Target, an HPt domain-containing protein from a Marinilabiliales bacterium: MDRQTKIVDLTYLKSMSEGNDELIKEMIDIFKKQIPEFLTEMNSFYEQGKFESLGALAHKAKSSVYIMGMSDLAAKLKDFELLAKKGEKQETYPNYIKEFEKSCAAAIDELDQLFS

Starting binder, an 87-residue minibinder: GDRDRDRDRDRERERRREALQELLAELFQAALRGDPEFEALDDPELVLAMVEELSGEELDEEEKEDYRDDVEHRRELLAELLARRAQ

Folding the sequences together gives this model.
Amino acid sequence: MDRQTKIVDLTYLKSMSEGNDELIKEMIDIFKKQIPEFLTEMNSFYEQGKFESLGALAHKAKSSVYIMGMSDLAAKLKDFELLAKKGEKQETYPNYIKEFEKSCAAAIDELDQLFS
Amino acid sequence: GDRDRDRDRDRERERRREALQELLAELFQAALRGDPEFEALDDPELVLAMVEELSGEELDEEEKEDYRDDVEHRRELLAELLARRAQ
Repeated sequence: MDRQTKIVDLTYLKSMSEGNDELIKEMIDIFKKQIPEFLTEMNSFYEQGKFESLGALAHKAKSSVYIMGMSDLAAKLKDFELLAKKGEKQETYPNYIKEFEKSCAAAIDELDQLFS
Repeated sequence: GDRDRDRDRDRERERRREALQELLAELFQAALRGDPEFEALDDPELVLAMVEELSGEELDEEEKEDYRDDVEHRRELLAELLARRAQ
């Protein structure tokens, strides 16, 4: 019994792709590649103090995790986006990035098990 | 009474939500075919108007906000897919 608490929900992706397994796999591969890119850019914008850009990036990350059915993380990224675009509570930004990293790493592990 | 009107509104909202999802799936597939119809995703207000036309009903303000977010998420996903394929 390998099933545990599900992190991703592929319902949205399956509906959008109309059950095309190759398209589903392509979208998942894109997700896996996006995560390290998001993290690199989030940390860079944070270190440069480019908080409006950080907020715009959080918005894009929100869409990516939303598509993967990660509703709780999407809600946290919405909060992060709004704070960053206003430059408010800047001391919390590293924690938002860390939570994004942790949740996405767990999601990728789950996807690797489903598709290996 | 009020409960009957609430149930009718809930059923109507569900139908409009289903219309949105069908339209978004169609636009996404149009993009994969290279059909310029998908460009409607760049204009959330146009998509909302299309849902109102297809359903024959007006969206309330809460629905409009929610639907705009969904259109935007779909647009971002499509843009990323197309960018990655072009790479």

The site is mostly helical. The target presents a hydrophobic patch (Y12, M16, L23, M27, I30, Y66, I67), bordered by polar residues such as E18, E26, D29, H59 and S63. The binder meets it with helices 1 and 4. All structures and changes in binding here are computed, not measured. Swaps are always in the binder, and the baseline is the best design so far.

## Trial 1: Q21, F28

After Q21->F + F28->Y, predicted affinity is much lower. Q21 only grazes target Y12, while F28 rests on target M16 and M27. A hydroxyl may be unwelcome on that greasy surface, but the variant has no reliable pose to test this against.

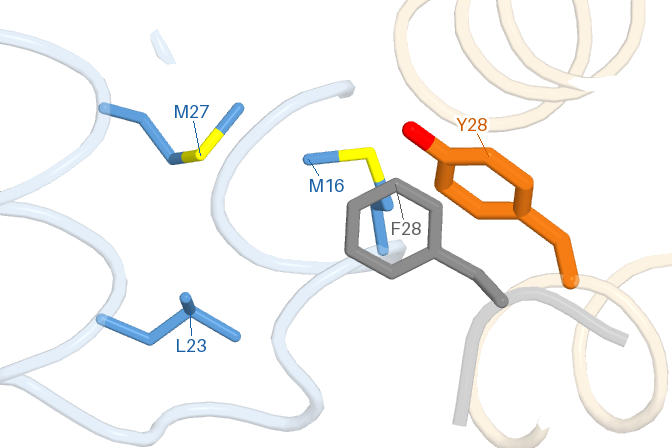
F28->Y laid onto the earlier pose near target M16, L23 and M27, with the old side chain gray, the new orange and target residues blue. The close-ups each come from a single predicted structure, whose polar contacts are dashed; the text follows the consensus of the predictions, so the two can differ.

## Trial 2: Q21, E72, E76

Grafting Q21->A + E72->Y + E76->D onto the baseline loosens its predicted grip. Y72 gives up glutamate's hydrogen bond to target H59 and merely brushes target S63. D76 adds a hydrogen bond to that serine, apparently too little compensation, and A21 stays marginal.

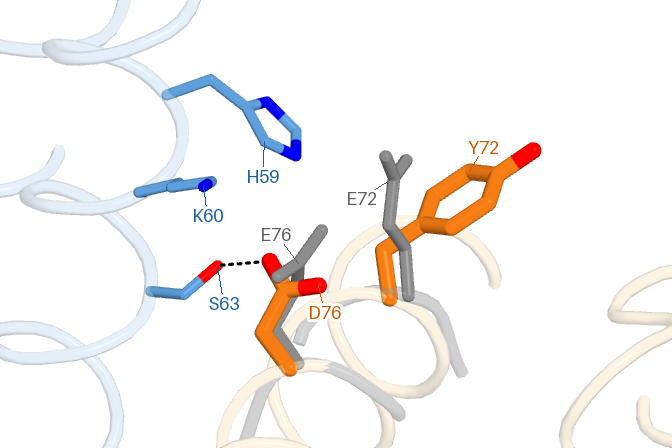
E76->D and E72->Y beside target H59, K60 and S63.

## Trial 3: R75, E80, R84

Incorporating R75->K + E80->A + R84->K is expected to reduce affinity. The pose shifts: position 80 moves from target Q34 to I30, while position 84 leaves I30 and trades its salt bridge from target E37 to D29. Position 75 stays uninvolved. Binder H73 and R74 lose contact with target Y66 and M16 respectively, which may outweigh gains elsewhere.

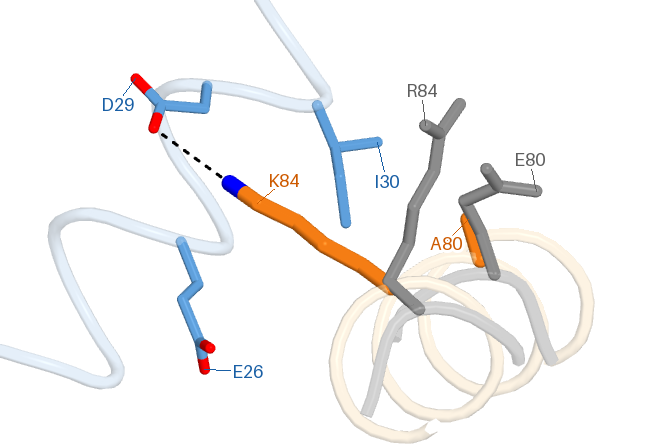
R84->K and E80->A near target E26, D29 and I30, with the old binder laid onto the new pose.

## Trial 4: D66, R74

Once D66->S + R74->Y is in the sequence, predicted affinity is much higher, and both swaps carry forward. Position 66 has no lasting contact either way. Y74 keeps arginine's contact with target M16 but drops those with target Y12, which binder Q21 now leans on. An uncharged ring plausibly suits this hydrophobic patch better, although the two swaps are never separated.

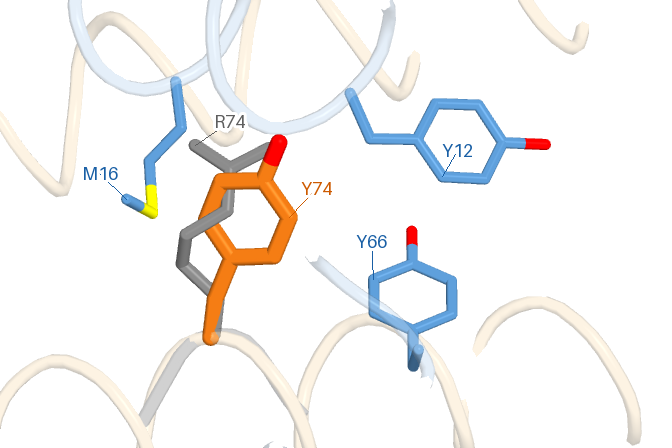
R74->Y among target Y12, M16 and Y66.

## Trial 5: E72, L77, L81

Relative to the baseline, E72->Y + L77->F + L81->M makes the modelled interaction much weaker. Y72 touches target H59 without the former hydrogen bond. F77 exchanges target S63 for I30, and M81 adds target L23 and I30 to leucine's contacts. Broader hydrophobic contact does not explain a loss, though the larger side chains may fit less comfortably.

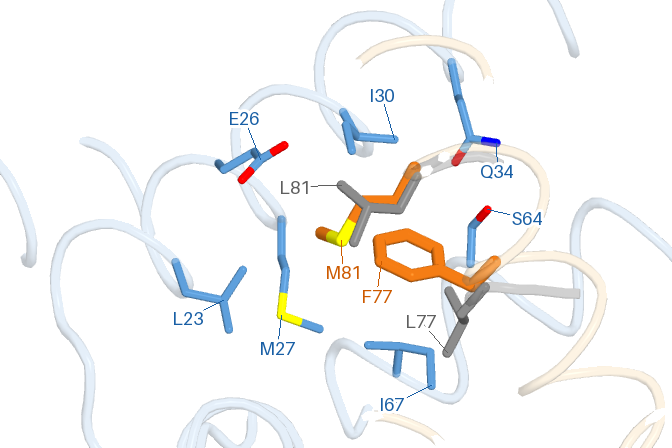
L77->F and L81->M against target L23, E26, M27, I30 and I67.

## Trial 6: D70, E76, R84

After D70->I + E76->Y + R84->S, computed affinity falls sharply. I70 lies against target Y66 as aspartate does, and Y76 newly reaches target Q34 and K60. S84 still touches target I30 but cannot form arginine's salt bridge to E37, one possible cost.

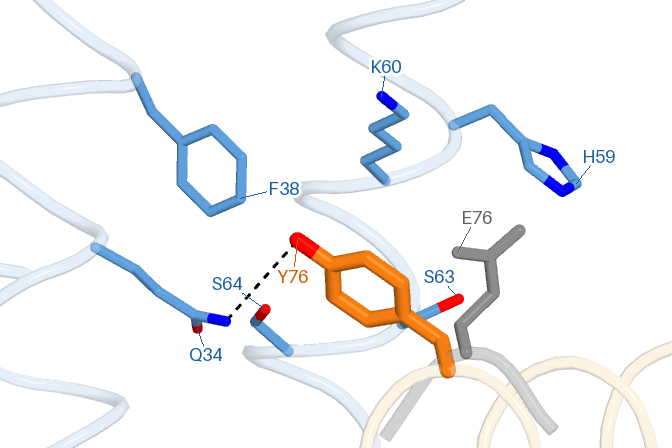
E76->Y near target Q34, K60 and S63.

## Trial 7: R17, D70, H73

Grafting R17->L + D70->W + H73->Y onto the baseline greatly loosens its predicted hold. L17 loses arginine's faint contacts, and W70 moves from target Y66 to Y12 and I67. Y73 gains target I67 but loses K62 and histidine's hydrogen bond to S63. Two bulky rings a helical turn apart may crowd this surface.

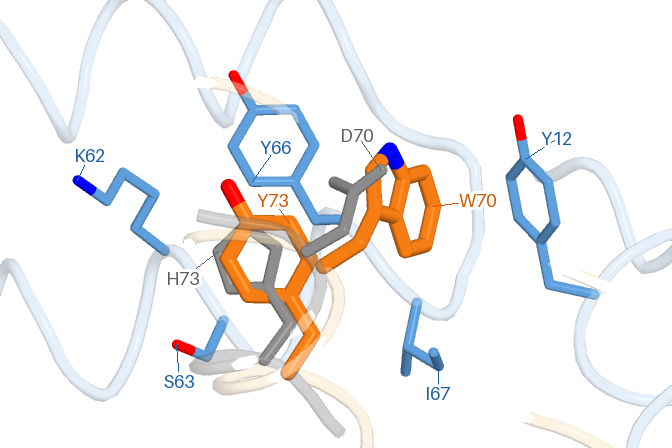
H73->Y and D70->W around target Y12, S63, Y66 and I67.

## Trial 8: R17, Q29

Incorporating R17->T + Q29->L is predicted to cut affinity steeply. No trustworthy pose emerges. In the baseline, R17 hardly reaches the target, whereas Q29 hydrogen-bonds to the backbone of target M16 and lies against E18. Leucine's side chain cannot make that bond, so position 29 is the likelier cause.

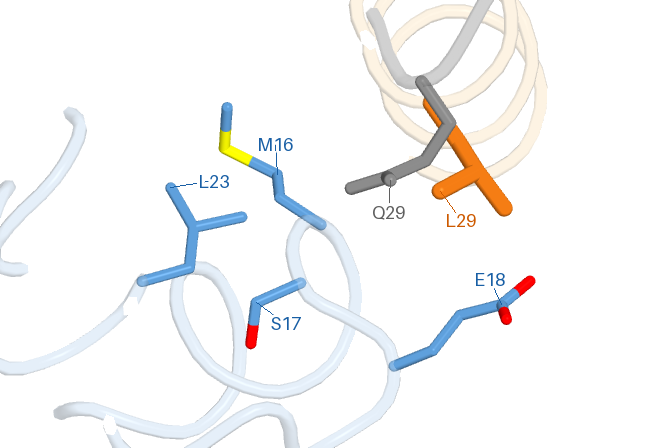
Q29->L near target M16, S17 and E18.

## Trial 9: Y74, L77, R85

Once Y74->W + L77->Y + R85->N is in place, expected affinity is far lower. The complex cannot be modelled with confidence. The swaps enlarge two residues facing target M16, M27 and I67 and remove the charge that pairs with target E26. Either could matter.

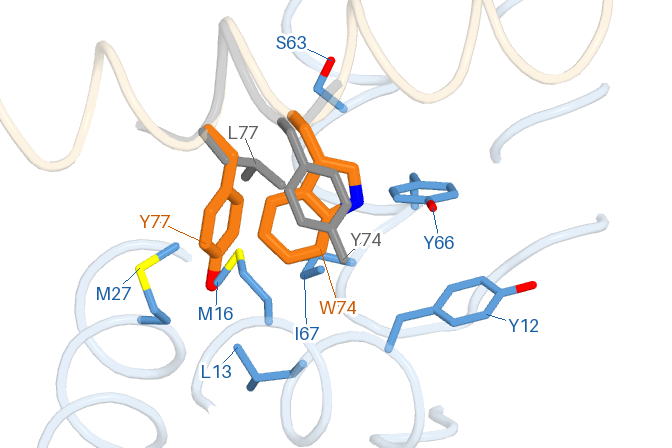
L77->Y and Y74->W laid onto the earlier pose near target M16, M27 and I67.

## Trial 10: Q21, E72, R84

Relative to the baseline, Q21->M + E72->W + R84->K makes predicted binding much weaker. M21 adds a backbone hydrogen bond to target Y12, and K84 pairs with target D29 instead of E37. W72 loses target H59 and finds no other partner, while binder H73 and E76 lose bonding or contact with target S63. That edge of the interface seems to loosen.

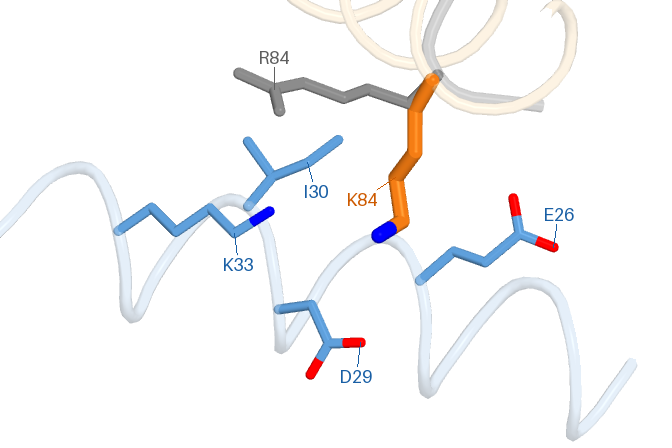
R84->K near target E26, D29, I30 and K33, with the old binder laid onto the new pose.

## Trial 11: A25, L77, R84

After A25->I + L77->M + R84->K, modelled affinity is lower. I25 contacts target S15 and E18 instead of M16, suggesting that alanine's spot is too tight for it. M77 exchanges target S63 for M16. K84 again switches to target D29, this time close to the like charge of K33.

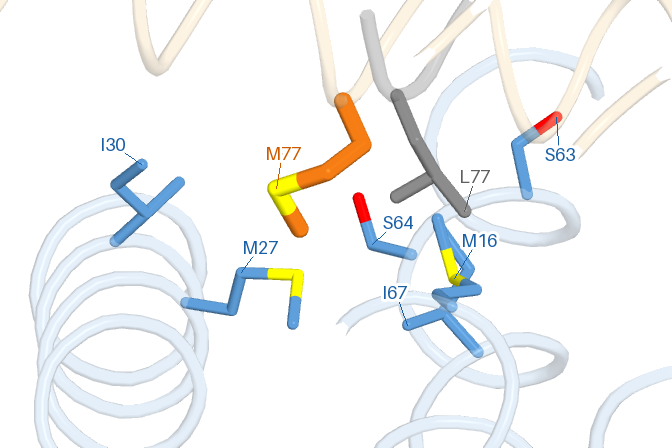
L77->M among target M16, M27, S63 and I67.

## Trial 12: Q29, D69, H73

Grafting Q29->R + D69->K + H73->F onto the baseline improves its predicted grip, and all three are kept. The pose shifts. R29 replaces the hydrogen bond to target M16 with bonds to the backbone and side chain of S15, while staying against the acidic E18. The charge reversal at 69 exchanges a salt bridge with target K78 for one with E81, albeit near K85, and adds contact with H59.

F73 lies on target S63 and S64. Histidine's hydrogen bond to S63 is gone, as is binder E72's to target H59, so neither appears essential in this pose.

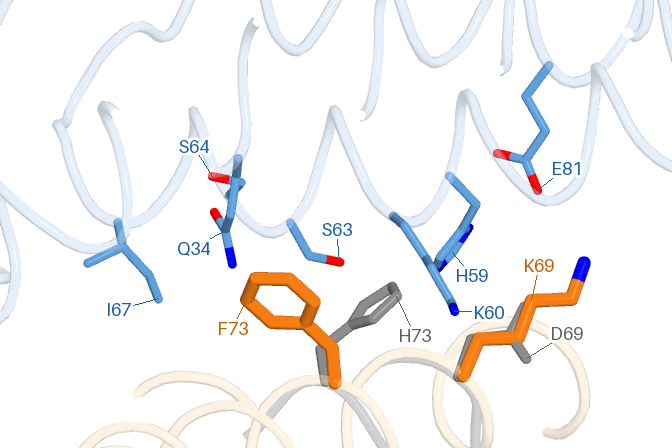
H73->F and D69->K near target H59, S63, S64 and E81, with the old binder laid onto the new pose.

## Trial 13: D4, Q21

Incorporating D4->E + Q21->H leaves predicted affinity about the same, so neither is kept. Position 4 stays clear of the target. H21 preserves the backbone hydrogen bond to target Y12 and the contact with Y66, and also leans on Y12, to no evident benefit.

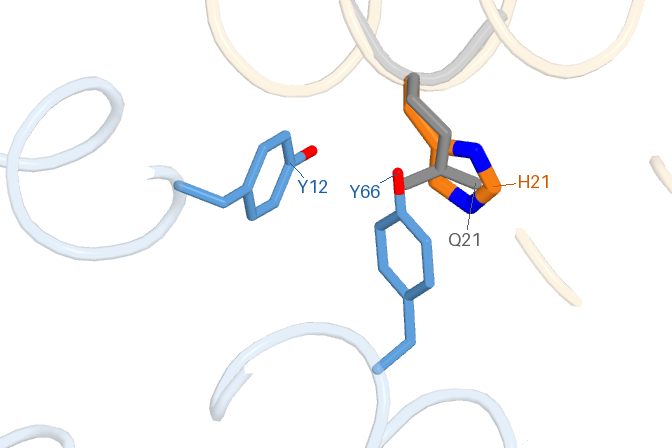
Q21->H beside target Y12 and Y66.

## Trial 14: R29, L77, L81

Once R29->Q + L77->M + L81->M is in the sequence, computed affinity is lower. Q29 keeps the bond to the backbone of target S15 but loses the one to its side chain. M77 trades target I30 for I67, and M81 keeps leucine's partners. The lost bond and the flexibility of two methionines may both contribute.

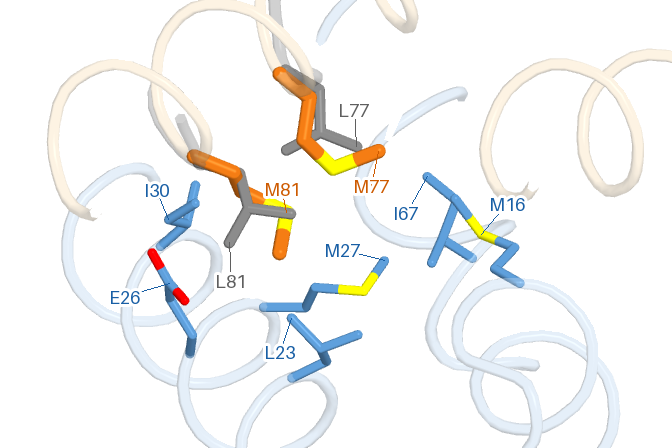
L81->M and L77->M over target L23, M27, I30 and I67.

## Trial 15: L32, R85

Relative to the baseline, L32->Q + R85->M makes the predicted interaction far weaker. Q32 gains a hydrogen bond to the backbone of target S17 but puts a polar group against L23. M85 forfeits the salt bridge to target E26 and only skims L23. Both plausibly mismatch their surroundings, and binder K69 also loses its bridge to target E81.

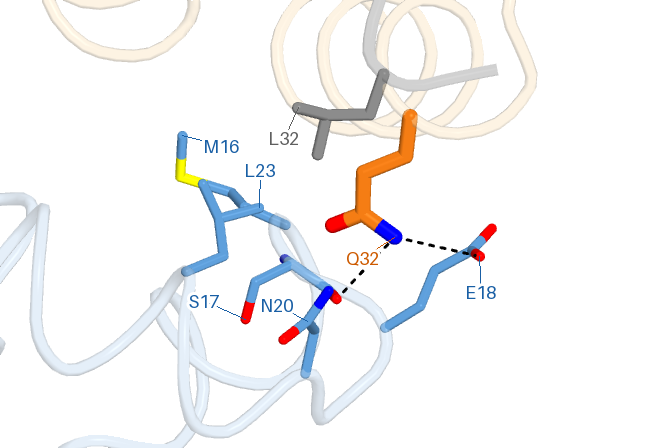
L32->Q near target S17 and L23.

## Trial 16: R17, L32, L81

After R17->F + L32->M + L81->V, predicted affinity is higher, and this becomes the baseline. F17 meets target Y66, where arginine has no stable contact. M32 keeps a nonpolar side chain on target L23. The smaller V81 touches leucine's partners only lightly, perhaps letting neighbours settle: binder F28 now reaches target L23, and R84 pairs with target D29. The credit cannot be divided.

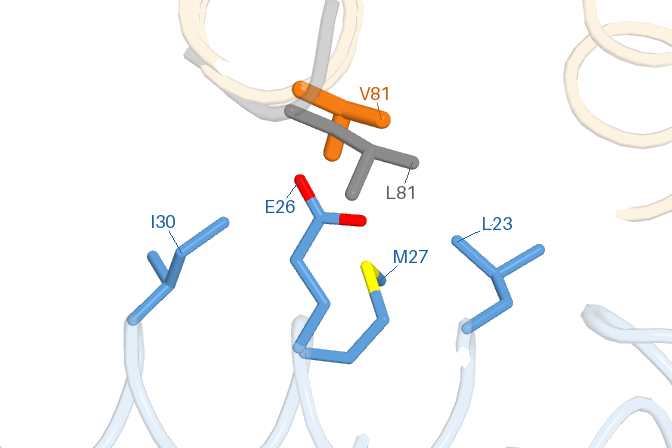
L81->V facing target L23, E26, M27 and I30.

## Trial 17: E22, R33

Grafting E22->K + R33->N onto the baseline leaves its modelled grip essentially unchanged, so both are dropped. Position 22 stays out of the interface. N33 turns a glancing contact with target E18 into a hydrogen bond, possibly offset by binder F28 losing target L23.

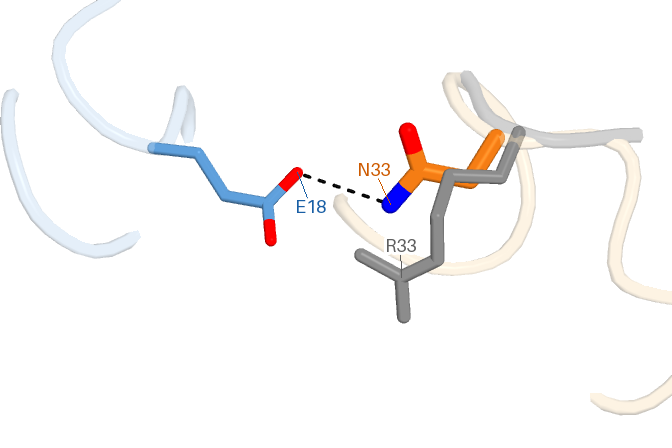
R33->N beside target E18.

## What the target wants

The best design, from trial 16, is predicted to bind far better than the start: GDRDRDRDRDRERERRFEALQELLAELFRAAMRGDPEFEALDDPELVLAMVEELSGEELDEEEKESYRKDVEFYRELLAEVLARRAQ

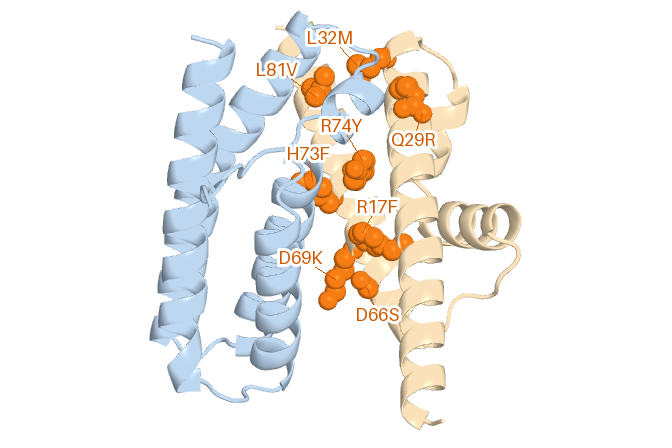
The final complex, with the target pale blue, the binder pale orange and side chains that differ from the start as orange spheres.

The design carries R17->F + Q29->R + L32->M + D66->S + D69->K + H73->F + R74->Y + L81->V. Since swaps come in groups, preferences at single positions are inferences.

The predictions favor a closely fitted hydrophobic centre, with binder A25, F28, M32, Y74 and L77 covering target Y12, M16, L23, M27, I30 and I67. They also favor phenylalanine at 17, against target Y66, and at 73, over target S63 and S64, with a modest side chain at 81.

Around the rim they favor polar partners: binder R29 for target S15 and E18, D70 for target H59 and S63, K69 for target E81, R84 for target D29, and R85 for target E26. Position 21 accepts glutamine or histidine.

The changes to avoid are those seen only in variants predicted to bind worse: replacing L77 or R84, putting large hydrophobic residues at 70 or 72, removing the hydrogen-bond donor at 29 or the charge at 85, and adding a polar group at 28 or 32.